# Substitutions in a minibinder against a Catenuloplanes Ryr domain protein

The target is the ryanodine receptor Ryr domain-containing protein from Catenuloplanes, or possibly one domain of it.

Target sequence: MSVFPIGTVAAVCHAANRALQTAIGDPRPSADIPEPWERAATEASIRAVLAGATPEELHDAWCALKVDDGWRYGPRRDPVTRTHPCLVPYDDLPEAERRKDALFHAIVRVLAGP

Starting minibinder sequence: VAPGLSPGTERRLRRRSRRALARMAAANGMTTDEYRRFLRSLAAEARRSSGDPHKTPYLFFLNK

The predicted pose of the binder on its target:
Amino acid sequence: MSVFPIGTVAAVCHAANRALQTAIGDPRPSADIPEPWERAATEASIRAVLAGATPEELHDAWCALKVDDGWRYGPRRDPVTRTHPCLVPYDDLPEAERRKDALFHAIVRVLAGP
Amino acid sequence: VAPGLSPGTERRLRRRSRRALARMAAANGMTTDEYRRFLRSLAAEARRSSGDPHKTPYLFFLNK
């Protein structure tokens, strides 16, 4: 197995996410070139995966940020009511959402982990 | 078909979320408070860049 620098792994993850966004018709795709904040967020998550974080834990961390900002579950993302459909336990996520977390985890394990 | 979270489920989610943040913070050499501040700074930048005042940028999913 090859081990790549963390910045390279982050670039691969960003490109993979864009390909997935295109495949599912995401209305808000990422730009071709990741912004500095996108790279920093991705690299922080890569470090977590290398330290043993599971896809569930990555999801749970996102939930913590939303909850801290006053968000709760709702059937649609609505910034006015601060509701989001993914504010559920990982096992209750739609398969399409779980696949996003699993894709990231798989890329990191192959390129940067044991 | 749209279940709201029960109080028990929501409580469990909050507890797991706090534990997950602590582990991610440690993986990045930070305390949980430092990591929260780090992620909030990234969120502020993401909101400015995208024009979405509520974007929470962690990782892979811009609009998750």
């Amino acid at each position: 197995m090859s081990v790549f620098p963390i910045g390279t792994v982050a670039a691969v993850c960003h490109a993979a996410n864009r390909a997935l966004q295109t495949a599912i018709g995401d209305p808000r795709p990422s730009a071709d070139i990741p912004e500095p904040w996108e790279r920093a967020a991705t690299e922080a998550s890569i470090r977590a995966v290398l330290a043993g974080a599971t896809p569930e834990e990555l999801h749970d961390a996102w939930c913590a940020l939303k909850v801290d900002d006053g968000w709760r579950y709702g059937p649609r993302r609505d910034p006015v009511t601060r509701t989001h459909p993914c504010l559920v336990p990982y096992d209750d996520l739609p398969e399409a959402e779980r696949r996003k977390d699993a894709l990231f985890h798989a890329i990191v394990r192959v390129l940067a982990g044991p | 078909v749209a279940p709201g979270l029960s109080p028990g489920t929501e409580r469990r989610l909050r507890r797991r979320s706090r534990r997950a943040l602590a582990r991610m913070a440690a993986a990045n050499g930070m305390t949980t408070d430092e990591y929260r501040r780090f992620l909030r700074s990234l969120a502020a930048e993401a909101r400015r860049s995208s024009g979405d005042p509520h974007k929470t940028p962690y990782l892979f999913f811009l609009n998750k």

All structures and binding changes described here are computational predictions, not measurements.

## Step 1: S17W

Q: Gain, loss or no change in predicted binding from S17W?

A: No real change. In the binder's first helix, S17 hydrogen-bonds to the backbone of target D60 and rests against A64. Tryptophan also bonds to D60 and spreads over target C63, A64 and V67, but binder L5, T9 and L13 lose contacts nearby. The gains and losses may cancel, and the starting design remains the running best.

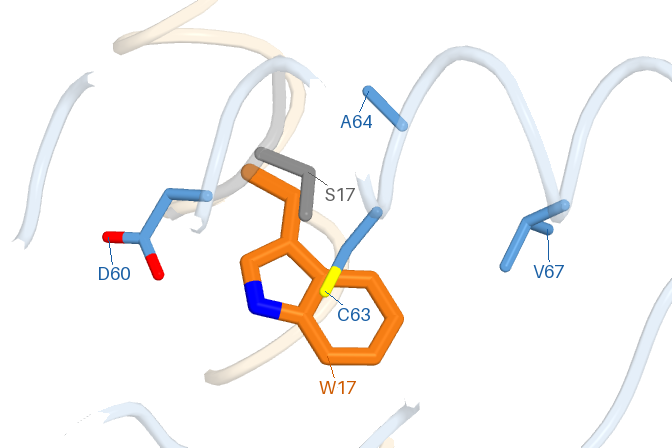
S17W beside target D60, C63, A64 and V67, with the old side chain gray, the new one orange and target residues blue. Only one of the repeated predictions is pictured each time, with dashes for its possible hydrogen bonds; the text follows the consensus of the predictions, so the two can differ.

## Step 2: L39A

Q: How would you characterise the impact of L39A on the modelled bound state?

A: The bound state is stabilised. Position 39, in the binder's second helix, touches target L65 as either leucine or alanine. The new contacts arise elsewhere: binder L21 meets target L65, binder L59 meets target W62, and binder F61 meets target L20. Leucine's branched shape may have kept its neighbours from settling. L39A is carried forward.

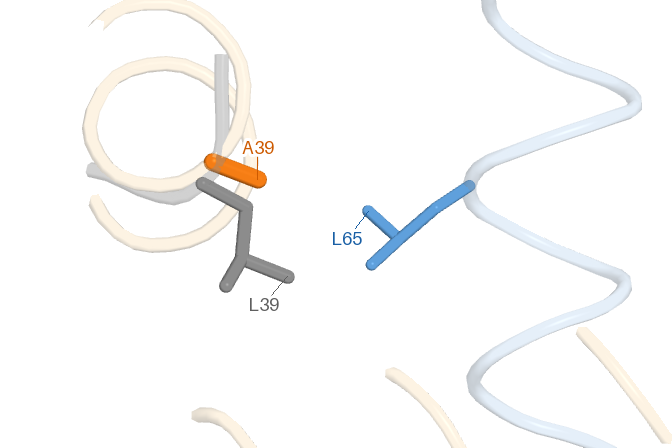
L39A beside target L65.

## Step 3: L59M

Q: Does L59M improve predicted binding to the target?

A: No, it is roughly neutral. L59, in the binder's C-terminal loop, lies against target W62, and methionine does the same, while binder F61 slips off target L20. One hydrophobic side chain appears to stand in for the other. The running best keeps L59.

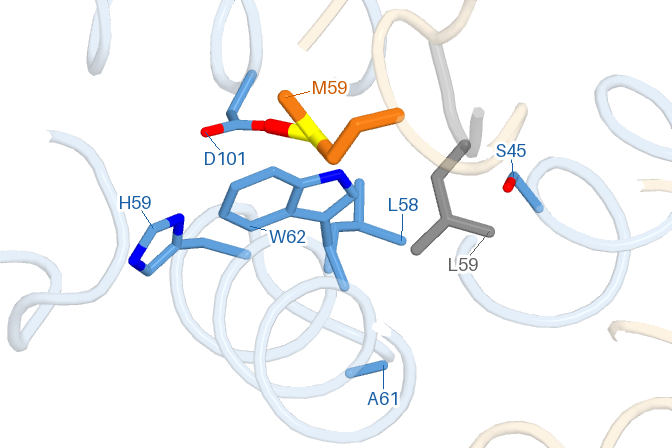
L59M among target residues including L58, H59, A61 and W62.

## Step 4: F38Y+H54D+T56D

Q: Claim: the F38Y+H54D+T56D variant and the running best are predicted to bind about equally. True or false?

A: True, about equally. In the binder's C-terminal loop, D54 keeps histidine's contact with target P79 and adds a salt bridge to R77. Binder D56 turns threonine's hydrogen bond with target K66 into a salt bridge.

In the second helix, however, binder F38 covers target A40 and A44, whereas tyrosine only grazes A40. Binder F61 also loses packing. Better charge pairing may be offset by poorer hydrophobic contact, and the set is not kept.

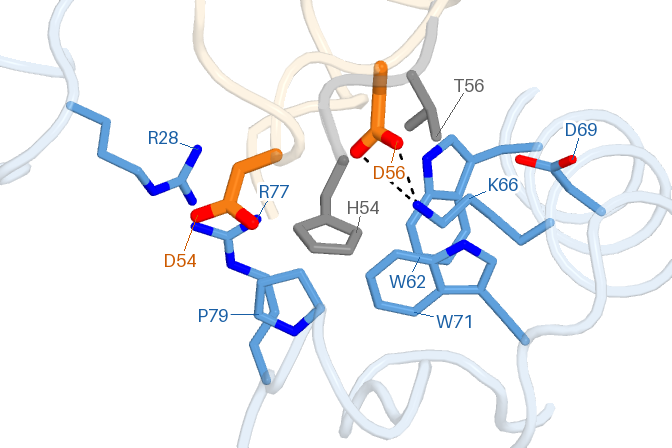
H54D+T56D near target residues including K66, R77 and P79.

## Step 5: L59F

Q: In which direction does L59F push computed binding?

A: Nowhere; it stays about level. The binder's loop residue changes partners, from target W62 as leucine to target L65 as phenylalanine, and binder F61 leaves target L20. The ring seems to relocate hydrophobic contact without improving it, so L59 stays.

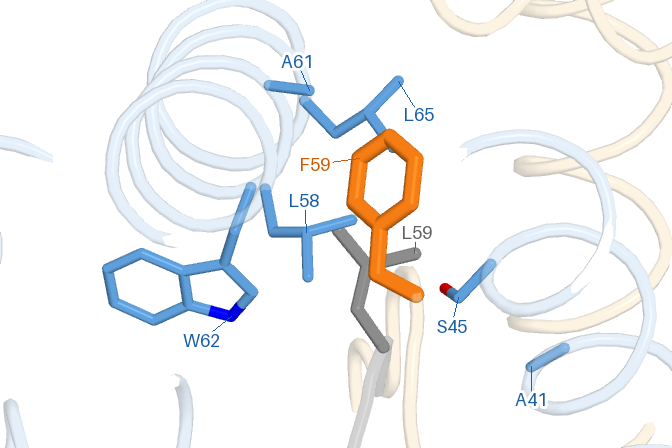
L59F with target residues including A61, W62 and L65.

## Step 6: M24F

Q: Is M24F predicted to be deleterious to binding?

A: No; it is advantageous. From the binder's first helix, M24 sits against target A48, L58 and A61. Phenylalanine keeps these partners and also reaches target S45. Binder R23 gains a hydrogen bond to the backbone of target G52, and binder Y35 comes against target A44. A broad, rigid ring plausibly fills this largely nonpolar patch better than flexible methionine. M24F joins L39A in the running best.

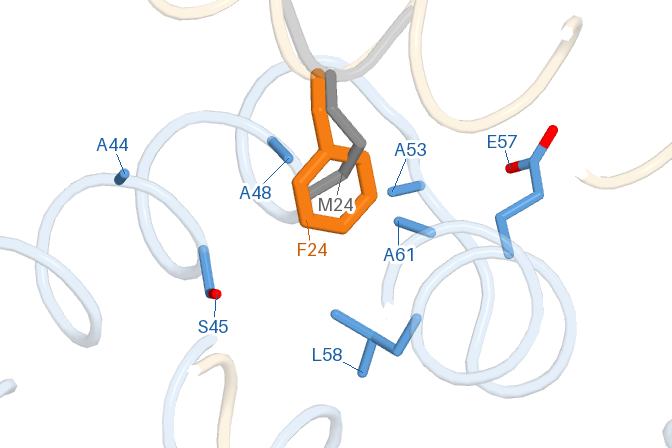
M24F among target residues including S45, A48, L58 and A61.

## Step 7: L62F

Q: Gain, loss or no change in expected affinity from L62F?

A: Essentially no change. Near the binder's C-terminus, L62 only brushes target N17, while phenylalanine lies against target N17, L20, K100 and L103. The contacts do not explain why this fuller packing brings no benefit. The running best is unchanged.

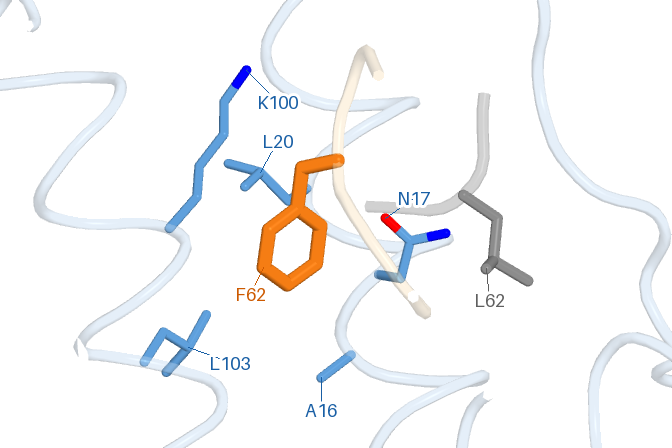
L62F near target N17, L20, K100 and L103, with the old binder laid onto the new pose.

## Step 8: N63D

Q: What does N63D do to the modelled bound state?

A: It leaves it about as stable as before. N63, in the binder's tail, touches target R28 and makes a backbone hydrogen bond to it. Aspartate instead forms salt bridges with target K66 and R77, and binder L59 loses target W62. This looks like an even trade, and N63 is retained.

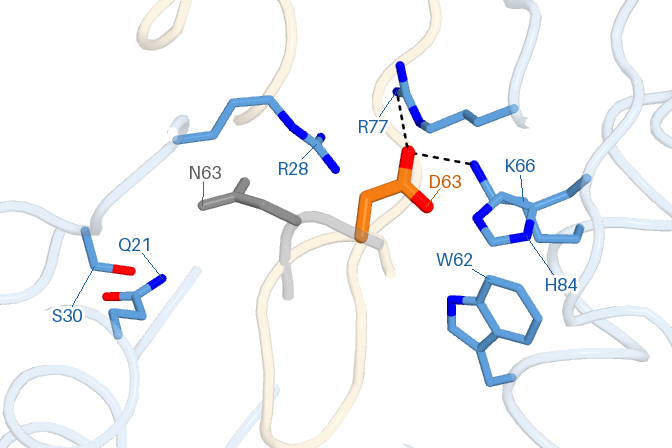
N63D with target residues including R28, K66 and R77.

## Step 9: Y35N

Q: Is Y35N expected to improve binding to the target?

A: No, it makes predicted binding far worse. Y35, in the binder's second helix, rests on target A44. With asparagine, the binder cannot be placed reliably on the target, so there are no new contacts to interpret. The large ring may both cover the target's surface and brace the binder's helices, which a short polar side chain would do poorly. Y35 stays.

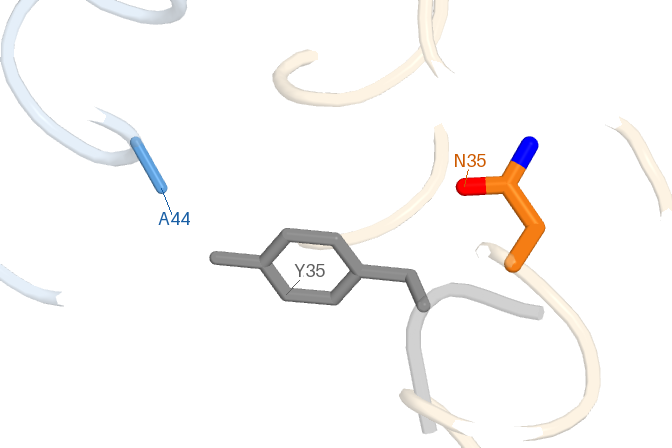
Y35N beside target A44, with the variant laid onto the earlier design's pose.

## Step 10: A39M

Q: Claim: the A39M variant and the running best have about the same computed affinity. True or false?

A: True. Methionine, like alanine, touches target L65 from the second helix. Binder F24 gains contact with target E57, but binder F38 leaves target A40 and A44, and binder R23 loses its bond to target G52. Since a long side chain is tolerated, leucine's drawback in step 2 is more likely shape than size. A39 is kept.

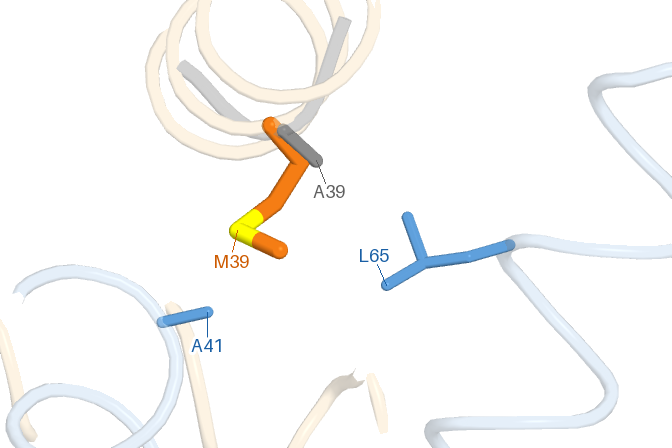
A39M beside target A41 and L65.

## Step 11: H54N

Q: Which way does H54N move predicted binding?

A: Neither way; it stays put. In the binder's C-terminal loop, both side chains touch target P79 and hydrogen-bond to its backbone. Asparagine adds a hydrogen bond to target R82, but binder T56 loses its bond to target K66 and binder L59 leaves target W62. These shifts may balance out. The running best keeps H54.

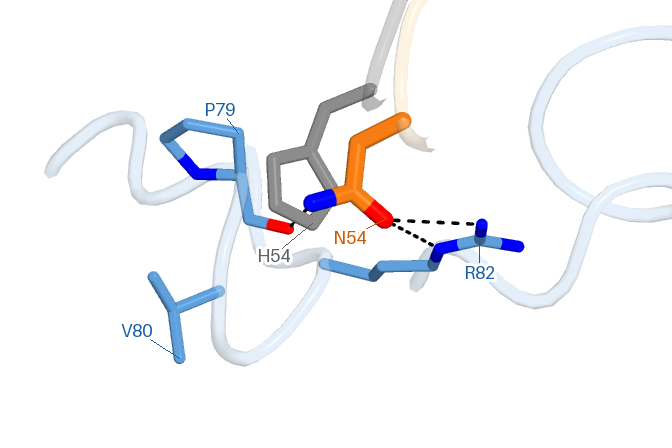
H54N near target P79, V80 and R82.

## Step 12: T56D+L62F+N63D

Q: Is T56D+L62F+N63D deleterious to modelled binding?

A: No, it is neutral. All three sit in the binder's C-terminal loop. D56 stays against target W71 and swaps a hydrogen bond with K66 for a salt bridge. Binder F62 covers target N17, K100, L103 and F104, where leucine only skims N17.

Binder D63 replaces asparagine's contacts at target R28 with a salt bridge, but also comes close to the negatively charged target D26. That repulsion might offset the gains. The set is not carried forward.

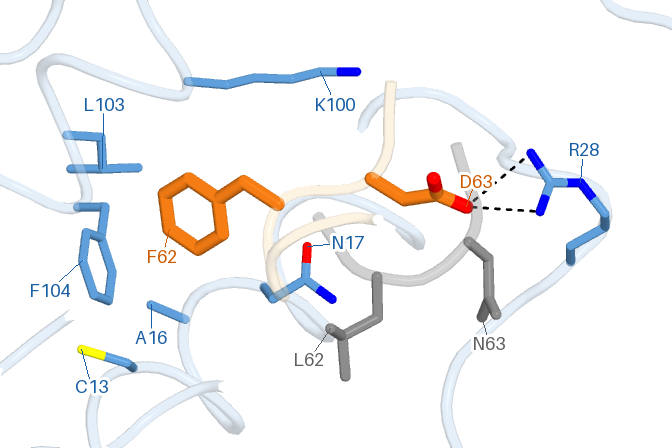
L62F+N63D near target N17, R28, K100, L103 and F104, with the old binder laid onto the new pose.

## Step 13: E45Y

Q: Gain, loss or no change in computed binding from E45Y?

A: Loss. Position 45, in the binder's second helix, leans on target W37 as either glutamate or tyrosine, so the ring finds no new partner. Binder R12 gains target P89, but binder Y35 loses target A44 and binder L59 loses target W62. The bulkier residue may disturb how the helix sits. E45 stays.

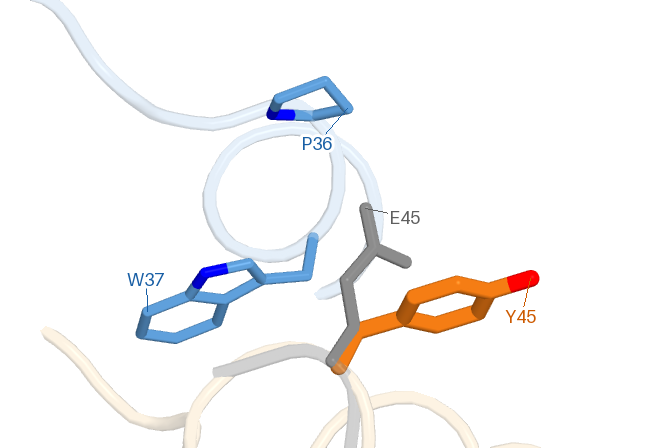
E45Y beside target P36 and W37.

## Step 14: R16K

Q: How would you characterise the predicted effect of R16K on the bound state?

A: Its stability is essentially unaltered. R16, in the binder's first helix, forms a salt bridge with target E56, and lysine preserves it. Farther away, binder S49 gains a hydrogen bond to target E35 while binder L59 leaves target W62. Either positive side chain appears to serve, and the running best keeps R16.

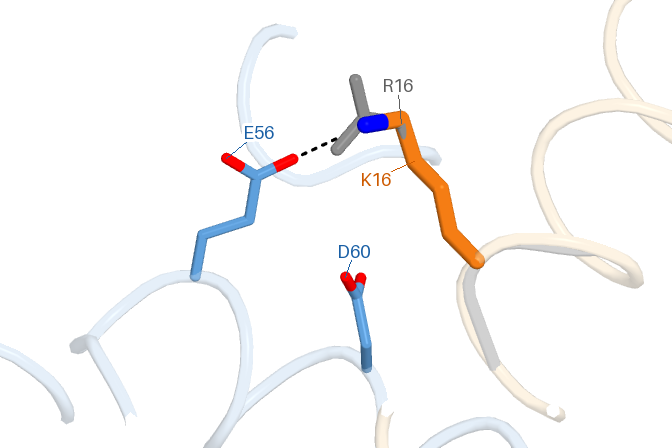
R16K near target E56 and D60.

## Step 15: P3I+R14L+F61H

Q: Does P3I+R14L+F61H improve the expected affinity?

A: No, it is roughly neutral. Near the binder's N-terminus, P3 hardly reaches target Y73, whereas isoleucine lies against target R72 and Y73, with a hydrogen bond between its backbone and that of Y73. In the first helix, R14L removes a positive charge near target R72 and adds contact with V67.

In the tail, F61H trades glancing contact with target N17 and K100 for a hydrogen bond to D101. Apart from lost packing between binder R36 and target D68, these changes look helpful, so the contacts leave the result unexplained. None is kept.

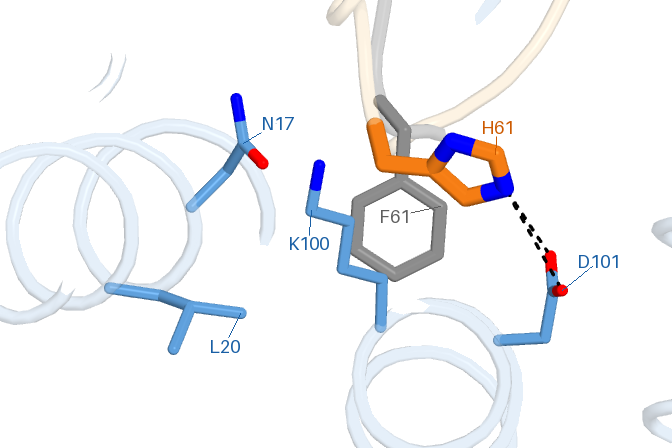
F61H among target N17, L20, K100 and D101.

## Step 16: A27E

Q: Claim: the A27E variant and the running best are modelled to bind about equally. True or false?

A: False; the variant is predicted to bind far worse. A27, in the binder's first helix, sits against target A48. Glutamate touches target A48 and A51, neither of which can pair with its charge. Binder A20 also loses target E57, and binder Y35 loses target A44. Crowding and the cost of partly burying a charge are both plausible causes. A27 stays.

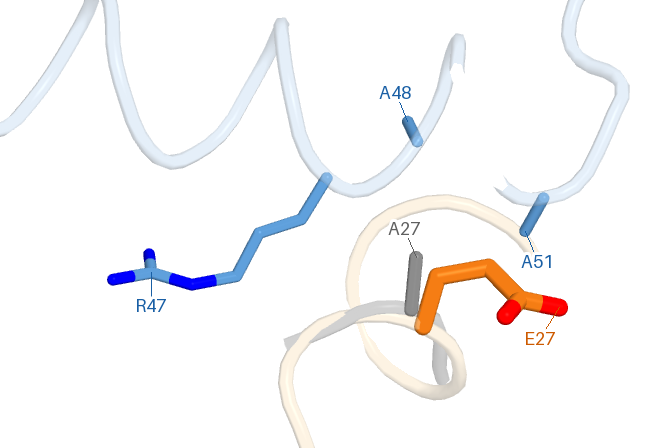
A27E beside target R47, A48 and A51.

## Step 17: K55F+T56D+L62F

Q: In which direction does K55F+T56D+L62F push predicted binding?

A: Upward. In the binder's C-terminal loop, F55 keeps lysine's contact with target W37 but offers it an aromatic ring. Binder D56 remains against target W71 and replaces a hydrogen bond to K66 with salt bridges to target R28, K66 and R77. Binder F62 settles on target A16, N17, K100 and L103, where leucine only grazes N17.

L62F is neutral alone, as are the earlier sets containing T56D. K55F is never tried alone, so the gain could come from it or from the combination. All three enter the running best.

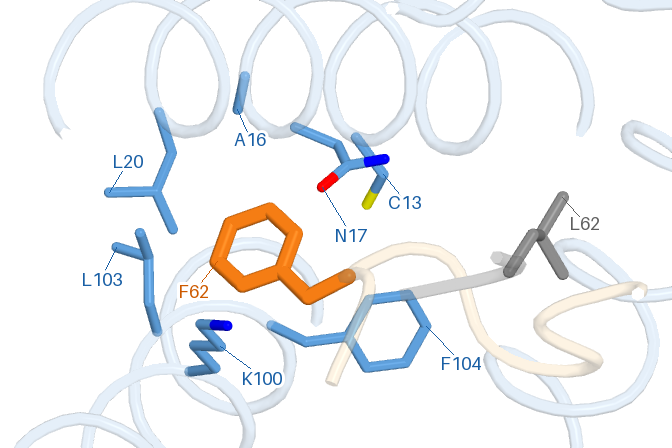
L62F near target A16, N17, K100 and L103, with the old binder laid onto the new pose.

## Step 18: R12V

Q: Is R12V expected to harm binding to the target?

A: No, it is neutral. R12, in the binder's first helix, has no lasting contact with the target, and valine only just reaches target P89. Contacts shift elsewhere, mostly in the binder's C-terminal loop, but this position seems too peripheral to matter much. R12 is retained.

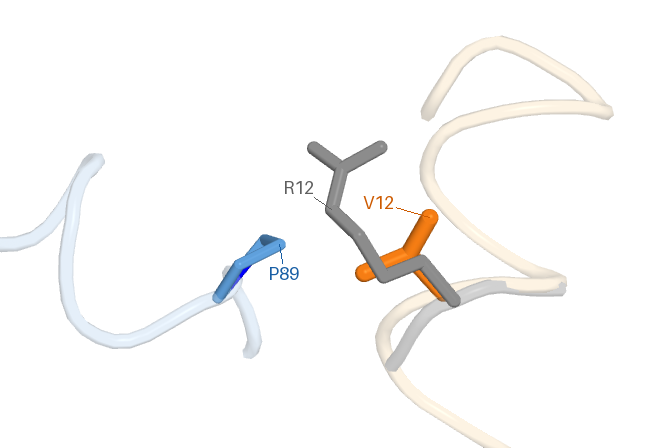
R12V near target P89.

## Step 19: G4L

Q: Gain, loss or no change in modelled binding from G4L?

A: No appreciable change. In the binder's N-terminal loop, G4 scarcely meets target Y73, while leucine rests against it. Binder H54 also regains target P79. Extra contact on a presumably flexible end may be worth little, and the running best stands.

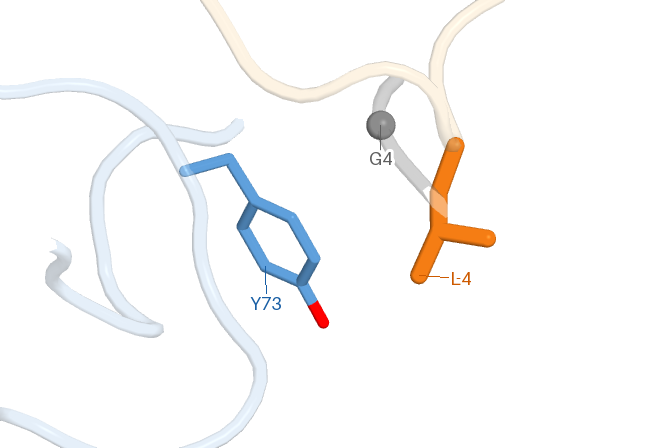
G4L beside target Y73.

## The resulting design

The best design is the one from step 17. It carries M24F+L39A+K55F+T56D+L62F and is predicted to bind far better than the starting design, with a confidently modelled interface.

Final sequence: VAPGLSPGTERRLRRRSRRALARFAAANGMTTDEYRRFARSLAAEARRSSGDPHFDPYLFFFNK

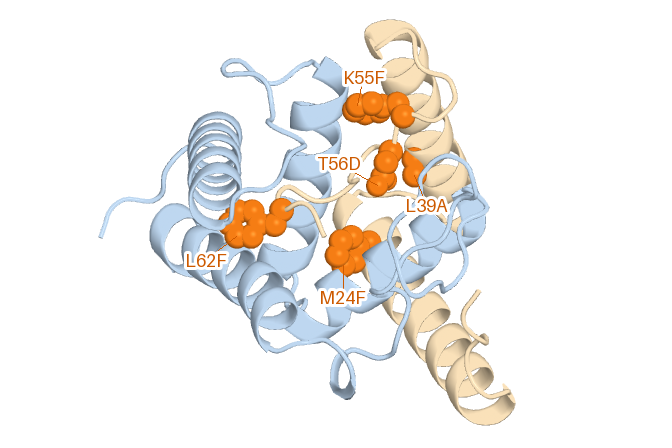
The whole final complex, with the target pale blue, the binder pale orange and the side chains that differ from the start as orange spheres.

## What this target wants from a binder

The predictions favour close nonpolar packing on the target's alanine-rich surface around A44, A48, L58 and A61. On the binder, that means phenylalanine over methionine at 24, a small alanine at 27 and the tyrosine ring at 35. At binder position 39, facing target L65, alanine fares better than leucine, and methionine about matches alanine.

In the binder's C-terminal loop, the predictions favour a combination: an aromatic residue at 55 against target W37, an acid at 56 among target R28, K66 and R77, and an aromatic residue at 62 near target N17, K100 and L103. In the first helix, either arginine or lysine at binder position 16 pairs with target E56.

The substitutions to avoid are Y35N and A27E above all, and also E45Y. Extra contacts alone are a poor guide, since those made by S17W, G4L or L62F by itself leave predicted binding about where it was.